The starting design is a 118-residue nanobody that sits against several strands and adjoining loops of its target, a DUF2116 family Zn-ribbon domain-containing protein from Bacteroidota.

Target sequence: MKTKCKICSKIVKGRSDKKFCSSRCKNYYHVNLRKVTTKATAAIDEMLHRNRSILLECLGKSTFQKKIKRTVLEKKNFKFQYHTHSLKNKQGKRYYWVYDFGWMPFSDDYVLVVQQR

Starting nanobody: QVQLVESGGGLVQPGGSLRLSCVASGFTDDFASTNWFRQAPGKEREFVAGVSWDLDLTYYADSVKGRFTVSRDDAKNTVYLQMNSLKPEDTGVYYCKRIEFEGDLDLWGQGTQVTVSS

Co-folded model of the target and the binder:
Amino acid sequence: MKTKCKICSKIVKGRSDKKFCSSRCKNYYHVNLRKVTTKATAAIDEMLHRNRSILLECLGKSTFQKKIKRTVLEKKNFKFQYHTHSLKNKQGKRYYWVYDFGWMPFSDDYVLVVQQR
Amino acid sequence: QVQLVESGGGLVQPGGSLRLSCVASGFTDDFASTNWFRQAPGKEREFVAGVSWDLDLTYYADSVKGRFTVSRDDAKNTVYLQMNSLKPEDTGVYYCKRIEFEGDLDLWGQGTQVTVSS
């Protein structure tokens, strides 16, 4: 059974798990794969980066945890639906994380903003 | 009422270690944090390290990362700052600050002097 290079379609000699005939074809494949992924994720990545910057600005340098009014985030056009992950605490309250910054609904009008190391 | 008492300051040679304690009483807020700040003569008070109660988050200023460790002992209502590899620039008054969010309480201790000098 013959294996073809994923880029140039030449017959690949050697180990059965070899996918490319050369390091040039391997590099081309991986560069192109990264390029198409970057294009596909750009819009959401930009929203996540903006959200992180907003949380960083709200928190500042002198603390790693702060209660702020929800309207502060709203006025900065924070996109509440865009986060990287979420976790529940022991009390069932959900923290929403934008990379190393997080926020949690604290009360009707306030959120708790946090920073992870 | 919440009260904070710092201890453990002193004089130490460069490269030495100290452990500061912040004993707190009257805690009722599960979301509170306890923070260490320091102030050198002629400078503003700066954040050093902190620990949260809800998620056990720890956070360190860049200048102390890898050298200082914040921890807590809930049975003793105590937060510790273990300071290793001390440098002369670590000299200052170290303050414990408790922040409670349900009651909007922001409480400082009286401070403890740390002096790093040969």

Every structure and binding outcome here is computed, not measured. Residues are numbered sequentially along each chain, not by an antibody scheme.

All three of the nanobody's binding loops take part. F31 in CDR1 and F101 in CDR3 share a hydrophobic patch around the target's F106 and L112, while CDR2 stretches from the target's N89 and Y95 to its F64 and Q115. Each candidate is made from, and compared with, the best design so far, called the incumbent.

## Candidate 1: L55V and Y59F

Q: What do two conservative CDR2 edits, L55V and Y59F, do together?

A: Predicted affinity falls sharply. In the starting design, L55 rests on the target's N89 and Y95, while Y59 lies against target F64 and hydrogen bonds to Q115. The edits shorten one side chain and take the hydroxyl off the other. The candidate has no reliable pose, and this pair alone cannot tell us which edit is responsible.

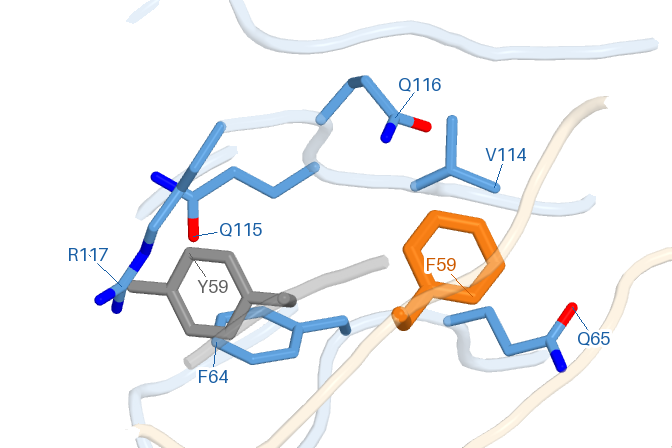
Y59F is shown near target F64, Q65 and V114 through R117, with the old side chain gray, the new one orange and the target's residues blue. These views use one predicted model apiece and draw its polar contacts as dashes; the description keeps to bonds found in a majority of the models.

## Candidate 2: Y59F

Q: What about Y59F alone?

A: Predicted affinity is about level, and the starting design stays. Phenylalanine gives up the hydrogen bond to target Q115, but its ring still lies against F64 and Q115 and also reaches R117. The hydroxyl looks dispensable here, which points to L55V, alone or in combination, as the problem in candidate 1.

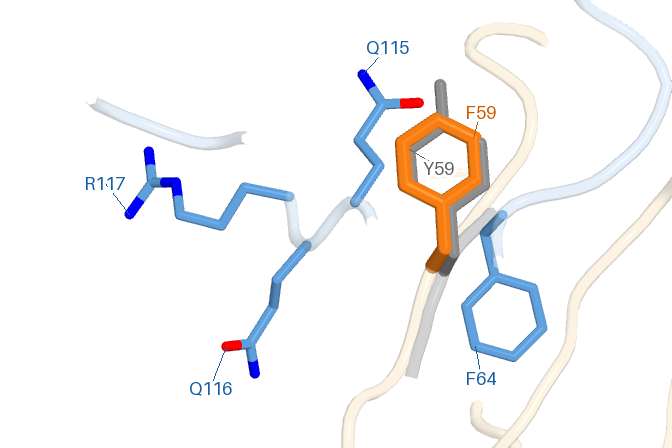
Y59F is shown with target F64, Q115, Q116 and R117.

## Candidate 3: S52I

Q: How does S52I, a larger and greasier side chain in CDR2, fare?

A: Predicted affinity rises, and S52I is carried forward. Serine touches only the target's F64, whereas isoleucine also reaches Q65 and V114, probably burying surface that serine leaves uncovered. Nearby, binder S33 trades its contact with F64 for a hydrogen bond to Q65, L55 reaches V114, and Y59 bonds to the backbone of Q115. Binder D30 and F31 lose their interactions with target Q91.

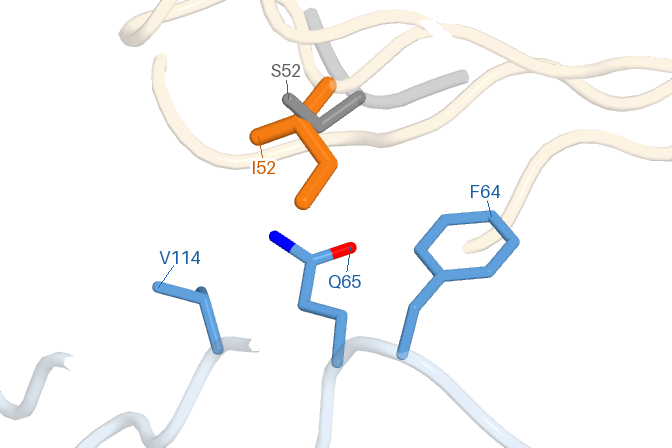
S52I appears beside target F64, Q65 and V114.

## Candidate 4: F31Y and W53S

Q: What happens with F31Y in CDR1 and W53S in CDR2?

A: The pair brings a rise in predicted affinity, so both join S52I in the incumbent. Tyrosine keeps the ring against target M104, F106 and L112 and adds a hydrogen bond to K93. Position 53 only grazes target K90 before and after, though binder D56 now forms a salt bridge with that lysine and L55 picks up N89. Either edit could contribute.

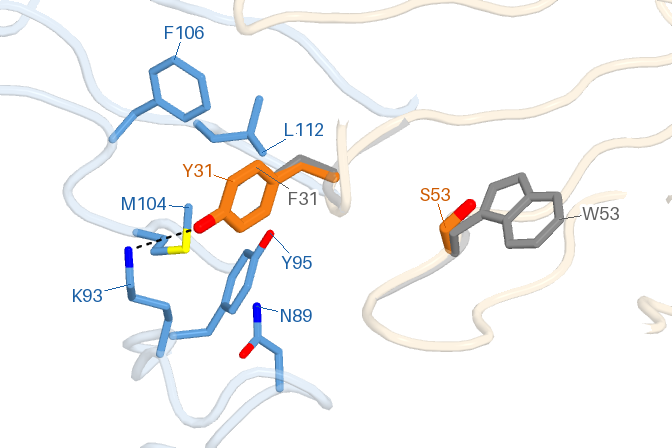
F31Y and W53S are shown with target N89, K93, Y95, M104, F106 and L112.

## Candidate 5: F101Y

Q: What does the same added hydroxyl do in CDR3, as F101Y?

A: Predicted affinity falls a long way. F101 nestles among the target's Q65, K66, K67, F106 and L112, with a backbone hydrogen bond to K67. Tyrosine retains only packing against K67, and binder Y31 loses its bond to K93 as well. The site seems to have no comfortable place for a polar tip on the ring.

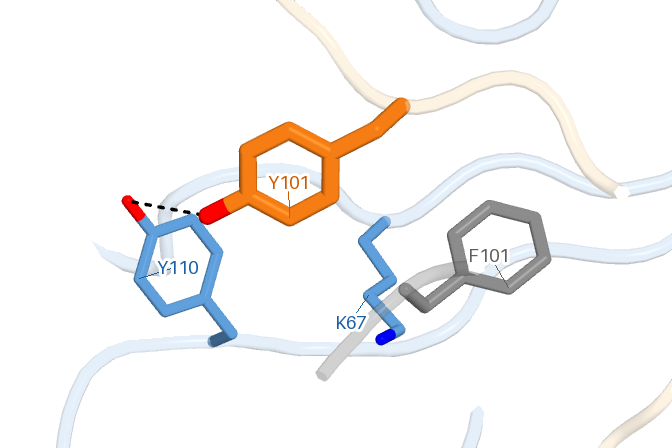
F101Y is shown near target K67 and Y110, with the old binder laid onto the new pose.

## Candidate 6: Y59E

Q: How does the design respond to an acid in CDR2, through Y59E?

A: There is a steep fall in predicted affinity, and the binder can no longer be placed with confidence. The incumbent's tyrosine lies against target F64, Q115 and R117. Glutamate might seem a natural partner for that arginine, but it likely cannot replace the broad face of a ring.

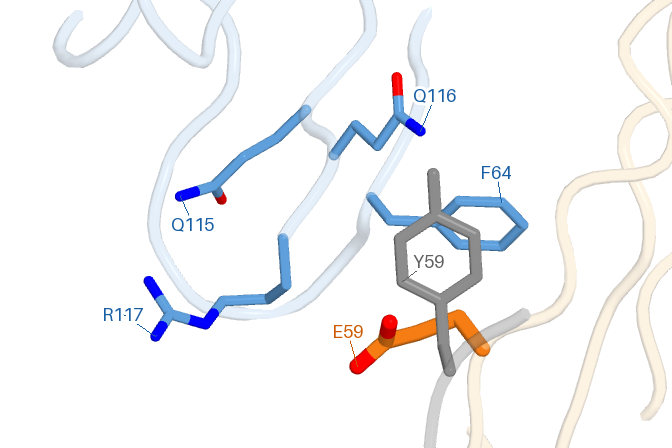
Y59E appears with target F64, Q115, Q116 and R117.

## Candidate 7: D54M

Q: And what if D54M takes an acid out of CDR2?

A: Predicted affinity falls heavily, with no dependable pose to inspect. D54 hydrogen bonds to the target's N89 and Y95, and its backbone pairs with that of K90. Methionine is longer and a poor hydrogen bond partner, so losing those short polar links is a plausible cause.

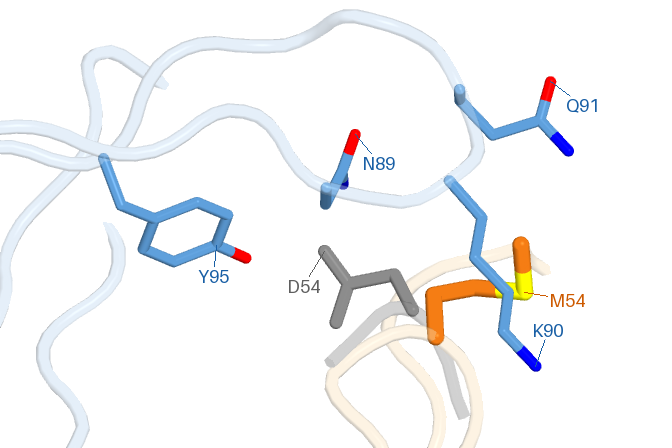
D54M is shown among target N89, K90, Q91 and Y95.

## Candidate 8: I52K and D56N

Q: What comes of making CDR2 more positive with I52K and D56N?

A: Predicted affinity falls. Lysine makes hydrogen bonds to target Q65 and Y95 but leaves F64, and asparagine gives up the salt bridge to K90. Binder Y31 also loses its hydrogen bonds to Q65 and K93. The new bonds apparently do not repay these losses, though the cost cannot be divided between the edits.

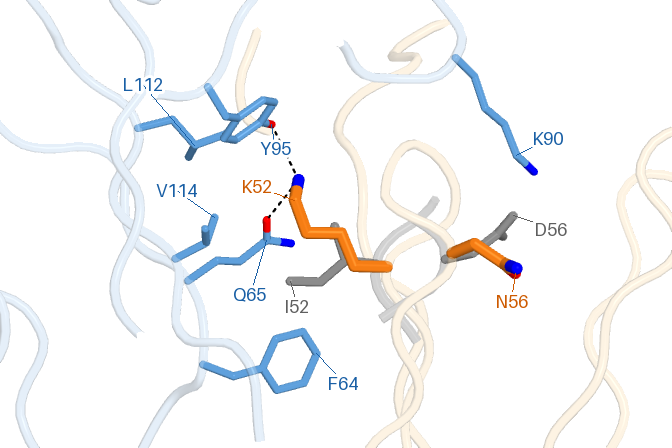
I52K and D56N are shown with target F64, Q65, K90, Y95, L112 and V114.

## Candidate 9: Y31V

Q: How does a small hydrophobic residue do in CDR1, with Y31V?

A: It sends predicted affinity far below the incumbent's and leaves the pose uncertain. Y31 covers the target's M104, F106 and L112 while bonding to K93. Valine is probably too short to span that patch, and its side chain cannot hydrogen bond.

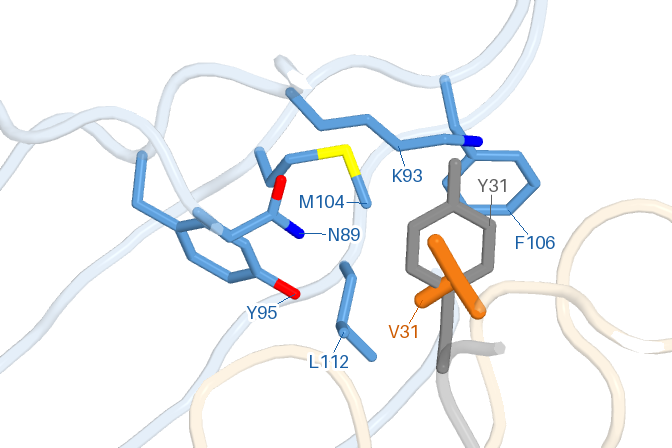
Y31V appears with target N89, K93, Y95, M104, F106 and L112.

## Candidate 10: F101D and D104E

Q: What is the effect of F101D and D104E, both in CDR3?

A: Predicted affinity falls sharply, and no convincing complex emerges. D104E keeps the charge behind the binder's salt bridge to target K67, whereas F101D puts a charge where a ring meets F106 and L112. That makes F101D the likelier cause, although neither edit is tested alone.

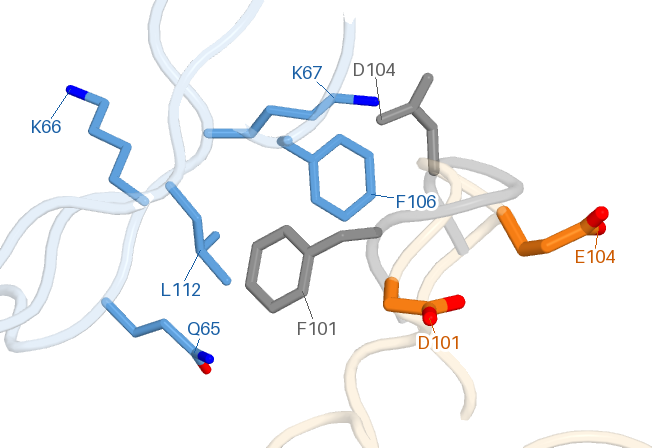
F101D and D104E are laid onto the earlier design's pose beside target Q65, K66, K67, F106 and L112.

## Candidate 11: Y31Q

Q: Where does Y31Q, a flexible polar replacement in CDR1, leave the design?

A: The fall in predicted affinity is large, and the pose is unresolved. Glutamine could in principle bond to target K93 as tyrosine does, but it has no ring to lay over M104, F106 and L112. Hydrogen bonding ability alone appears insufficient.

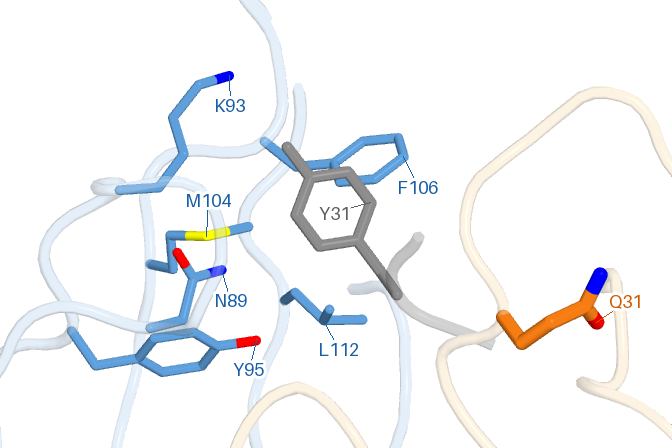
Y31Q is laid onto the earlier design's pose near target K93, M104, F106 and L112.

## Candidate 12: Y31F

Q: What if Y31F restores the original CDR1 residue?

A: Predicted affinity falls steeply, leaving no trustworthy pose. The edit removes only the hydroxyl that bonds to target K93, so that group seems important in this incumbent. Yet phenylalanine sits in the interface of earlier designs, which have W53. The needs of position 31 may depend on position 53, in a way the contacts do not explain.

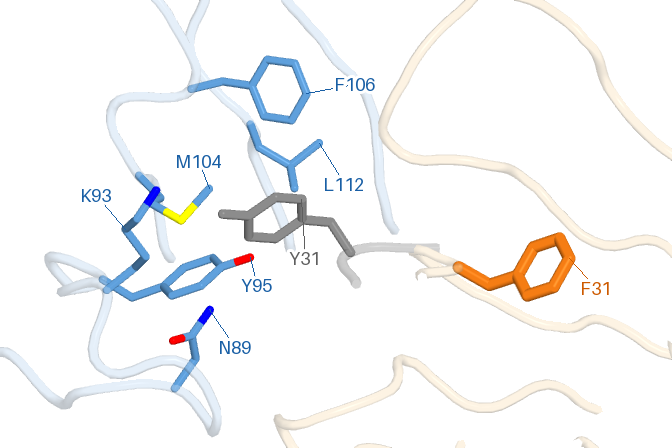
Y31F is overlaid on the earlier design's pose with target K93, M104, F106 and L112.

## Candidate 13: N35I and Y59F

Q: How does Y59F in CDR2 behave alongside N35I in CDR1?

A: Together they make predicted affinity fall. N35 only brushes target F64, and isoleucine finds no lasting contact. F59 keeps the packing against F64, Q115 and R117 and adds Q116, but loses the bond to the Q115 backbone. The earlier neutrality of Y59F casts suspicion on N35I, though the incumbent has changed since then and the hydroxyl may now matter.

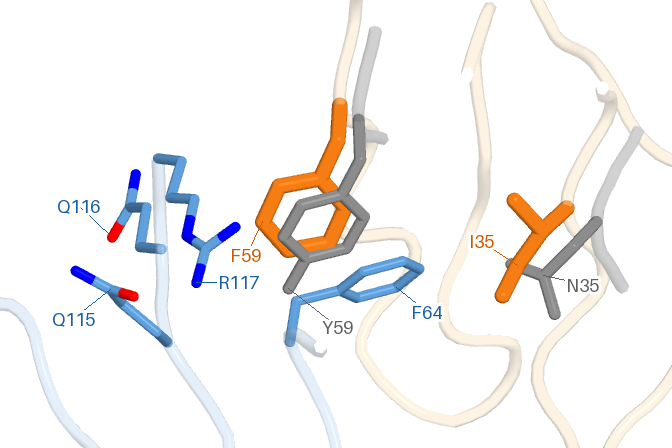
Y59F and N35I are shown with target F64, Q115, Q116 and R117.

## Candidate 14: L55P and F101G

Q: What follows from L55P in CDR2 and F101G in CDR3?

A: Predicted affinity falls by a wide margin, and the binder has no clear placement. Proline constrains the backbone where leucine meets target N89, Y95 and V114. Glycine removes the whole side chain that sits between K67, F106 and L112. Either change could plausibly disrupt the fit.

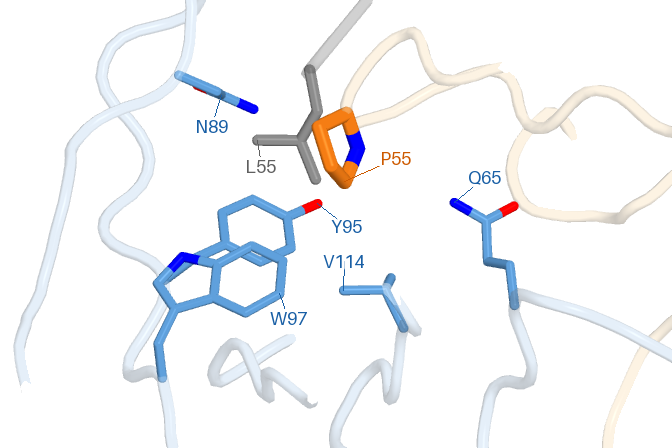
L55P appears beside target Q65, N89, Y95, W97 and V114.

## Candidate 15: S53R and L57E

Q: What do two new charges in CDR2, S53R and L57E, bring?

A: They bring a large fall in predicted affinity, without a settled pose. S53 lies at the fringe of target K90, where arginine might be repelled. L57 leans on Q116 in the incumbent, and glutamate may be costly to shield from water there. Both explanations are tentative.

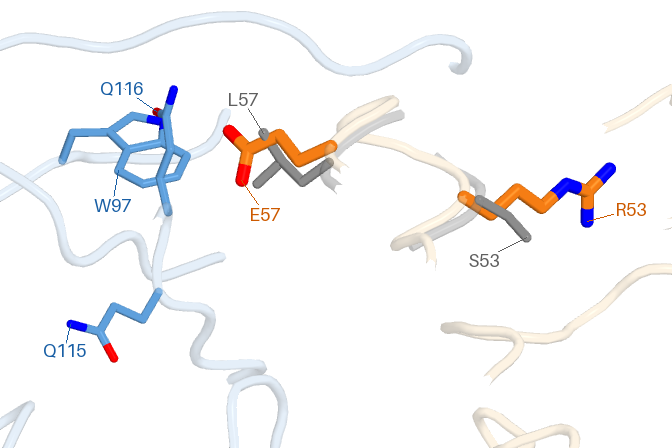
L57E and S53R are laid onto the earlier design's pose with target W97, Q115 and Q116.

## Candidate 16: Y31W

Q: How does a bigger aromatic ring in CDR1, Y31W, compare?

A: Predicted affinity falls far, and the modelled pose is unreliable. Tryptophan offers plenty of surface for target M104, F106 and L112, but it is bulkier and lacks the hydroxyl that bonds to K93. As with Y31F, being aromatic does not seem to be enough.

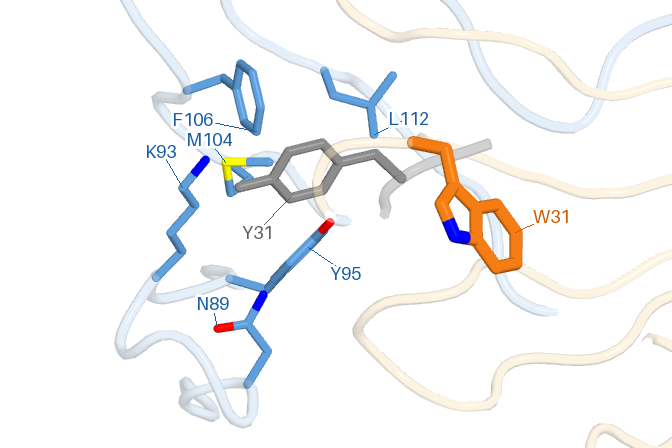
Y31W is shown among target N89, K93, Y95, M104, F106 and L112.

## Candidate 17: D30N and Y59D

Q: What happens when D30N in CDR1 accompanies Y59D in CDR2?

A: A sharp fall in predicted affinity follows, with no credible pose. D30N is a modest change beside target Q91, while Y59D removes the ring that meets F64, Q115 and R117. The resemblance to Y59E suggests that the lost ring matters, but D30N cannot be cleared.

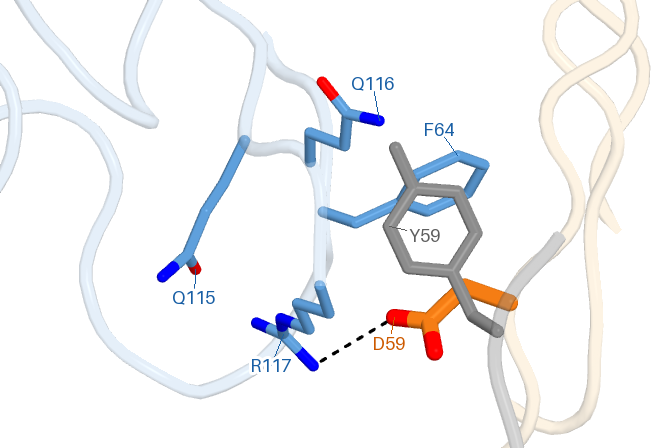
Y59D appears with target F64, Q115, Q116 and R117.

## Candidate 18: I52F

Q: What does an aromatic ring do in place of isoleucine in CDR2, with I52F?

A: Predicted affinity rises, and this candidate becomes the incumbent. Phenylalanine keeps target Q65 and V114 and exchanges F64 for L112, perhaps covering the hydrophobic strand surface more fully. Binder Y31 lets go of Q65, K93 and L112 and instead hydrogen bonds to N89 and Q91, while Y59 gains a bond to Q65. The benefit may come partly from this rearrangement.

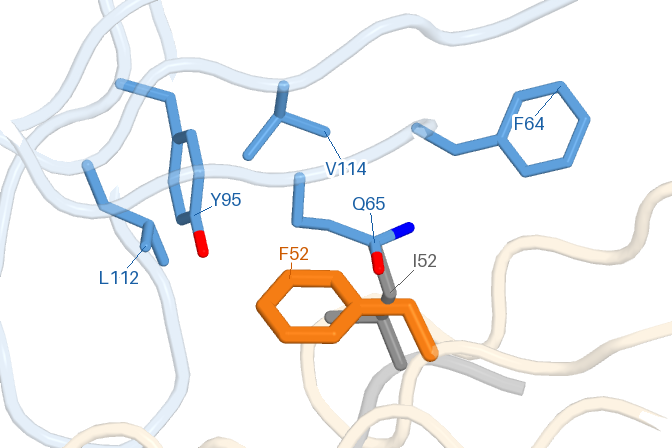
I52F is shown with target F64, Q65, Y95, L112 and V114.

## Candidate 19: L55Y

Q: And what does a ring do a little further along CDR2, with L55Y?

A: Predicted affinity falls, so leucine stays. Tyrosine still lies against target N89 and Y95 and adds hydrogen bonds to the backbone at K88 and N89, but it loses leucine's contact with L87. Those bonds must compete with water and may be worth less than the hydrophobic fit they replace.

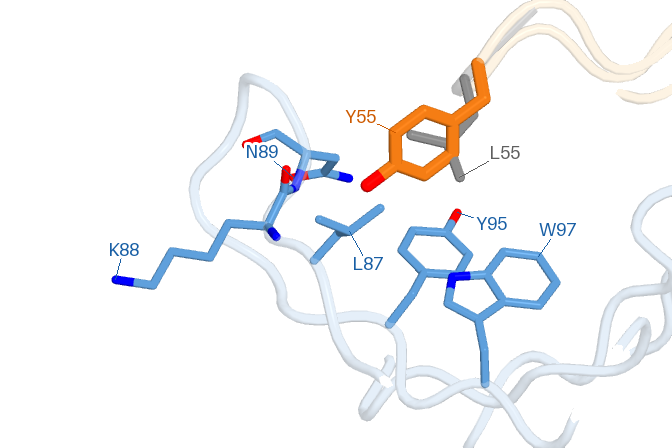
L55Y appears beside target L87, K88, N89, Y95 and W97.

## What this target wants

The best design is candidate 18, which carries F31Y, S52F (by way of isoleucine) and W53S. Its predicted affinity is far above that of the start, and its interface is modelled with confidence.

Final nanobody: QVQLVESGGGLVQPGGSLRLSCVASGFTDDYASTNWFRQAPGKEREFVAGVFSDLDLTYYADSVKGRFTVSRDDAKNTVYLQMNSLKPEDTGVYYCKRIEFEGDLDLWGQGTQVTVSS

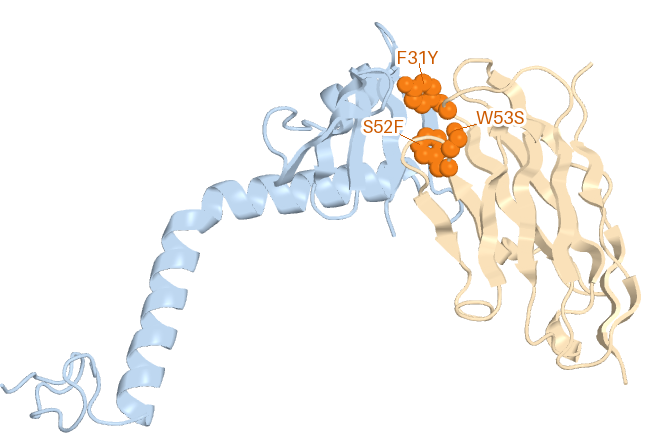
The whole final complex is shown with the target pale blue, the binder pale orange and the side chains that differ from the start as orange spheres.

The predictions favor four aromatic residues on the binder, each with its own requirements. Position 31 wants tyrosine, with its ring on target M104 and F106 and its hydroxyl near polar partners. Position 52 favors a large hydrophobic side chain against target Q65, L112 and V114, with phenylalanine the best of those tried. Position 59 wants a ring along target F64, Q115 and R117, and position 101 is best left as phenylalanine beside F106 and L112.

Around these, the favored design keeps binder D54 bonded to target N89 and Y95, L55 against L87 and Y95, and D104 paired with K67, although that salt bridge is never tested alone.

The predictions argue against acids at binder position 59, methionine at 54, tyrosine at 55 or 101, and every replacement tried for Y31. Paired edits also cast doubt on lysine at 52, valine or proline at 55, losing the ring at 101, and new charges at 53 and 57. More generally, they discourage gaining a hydrogen bond at the expense of existing hydrophobic packing.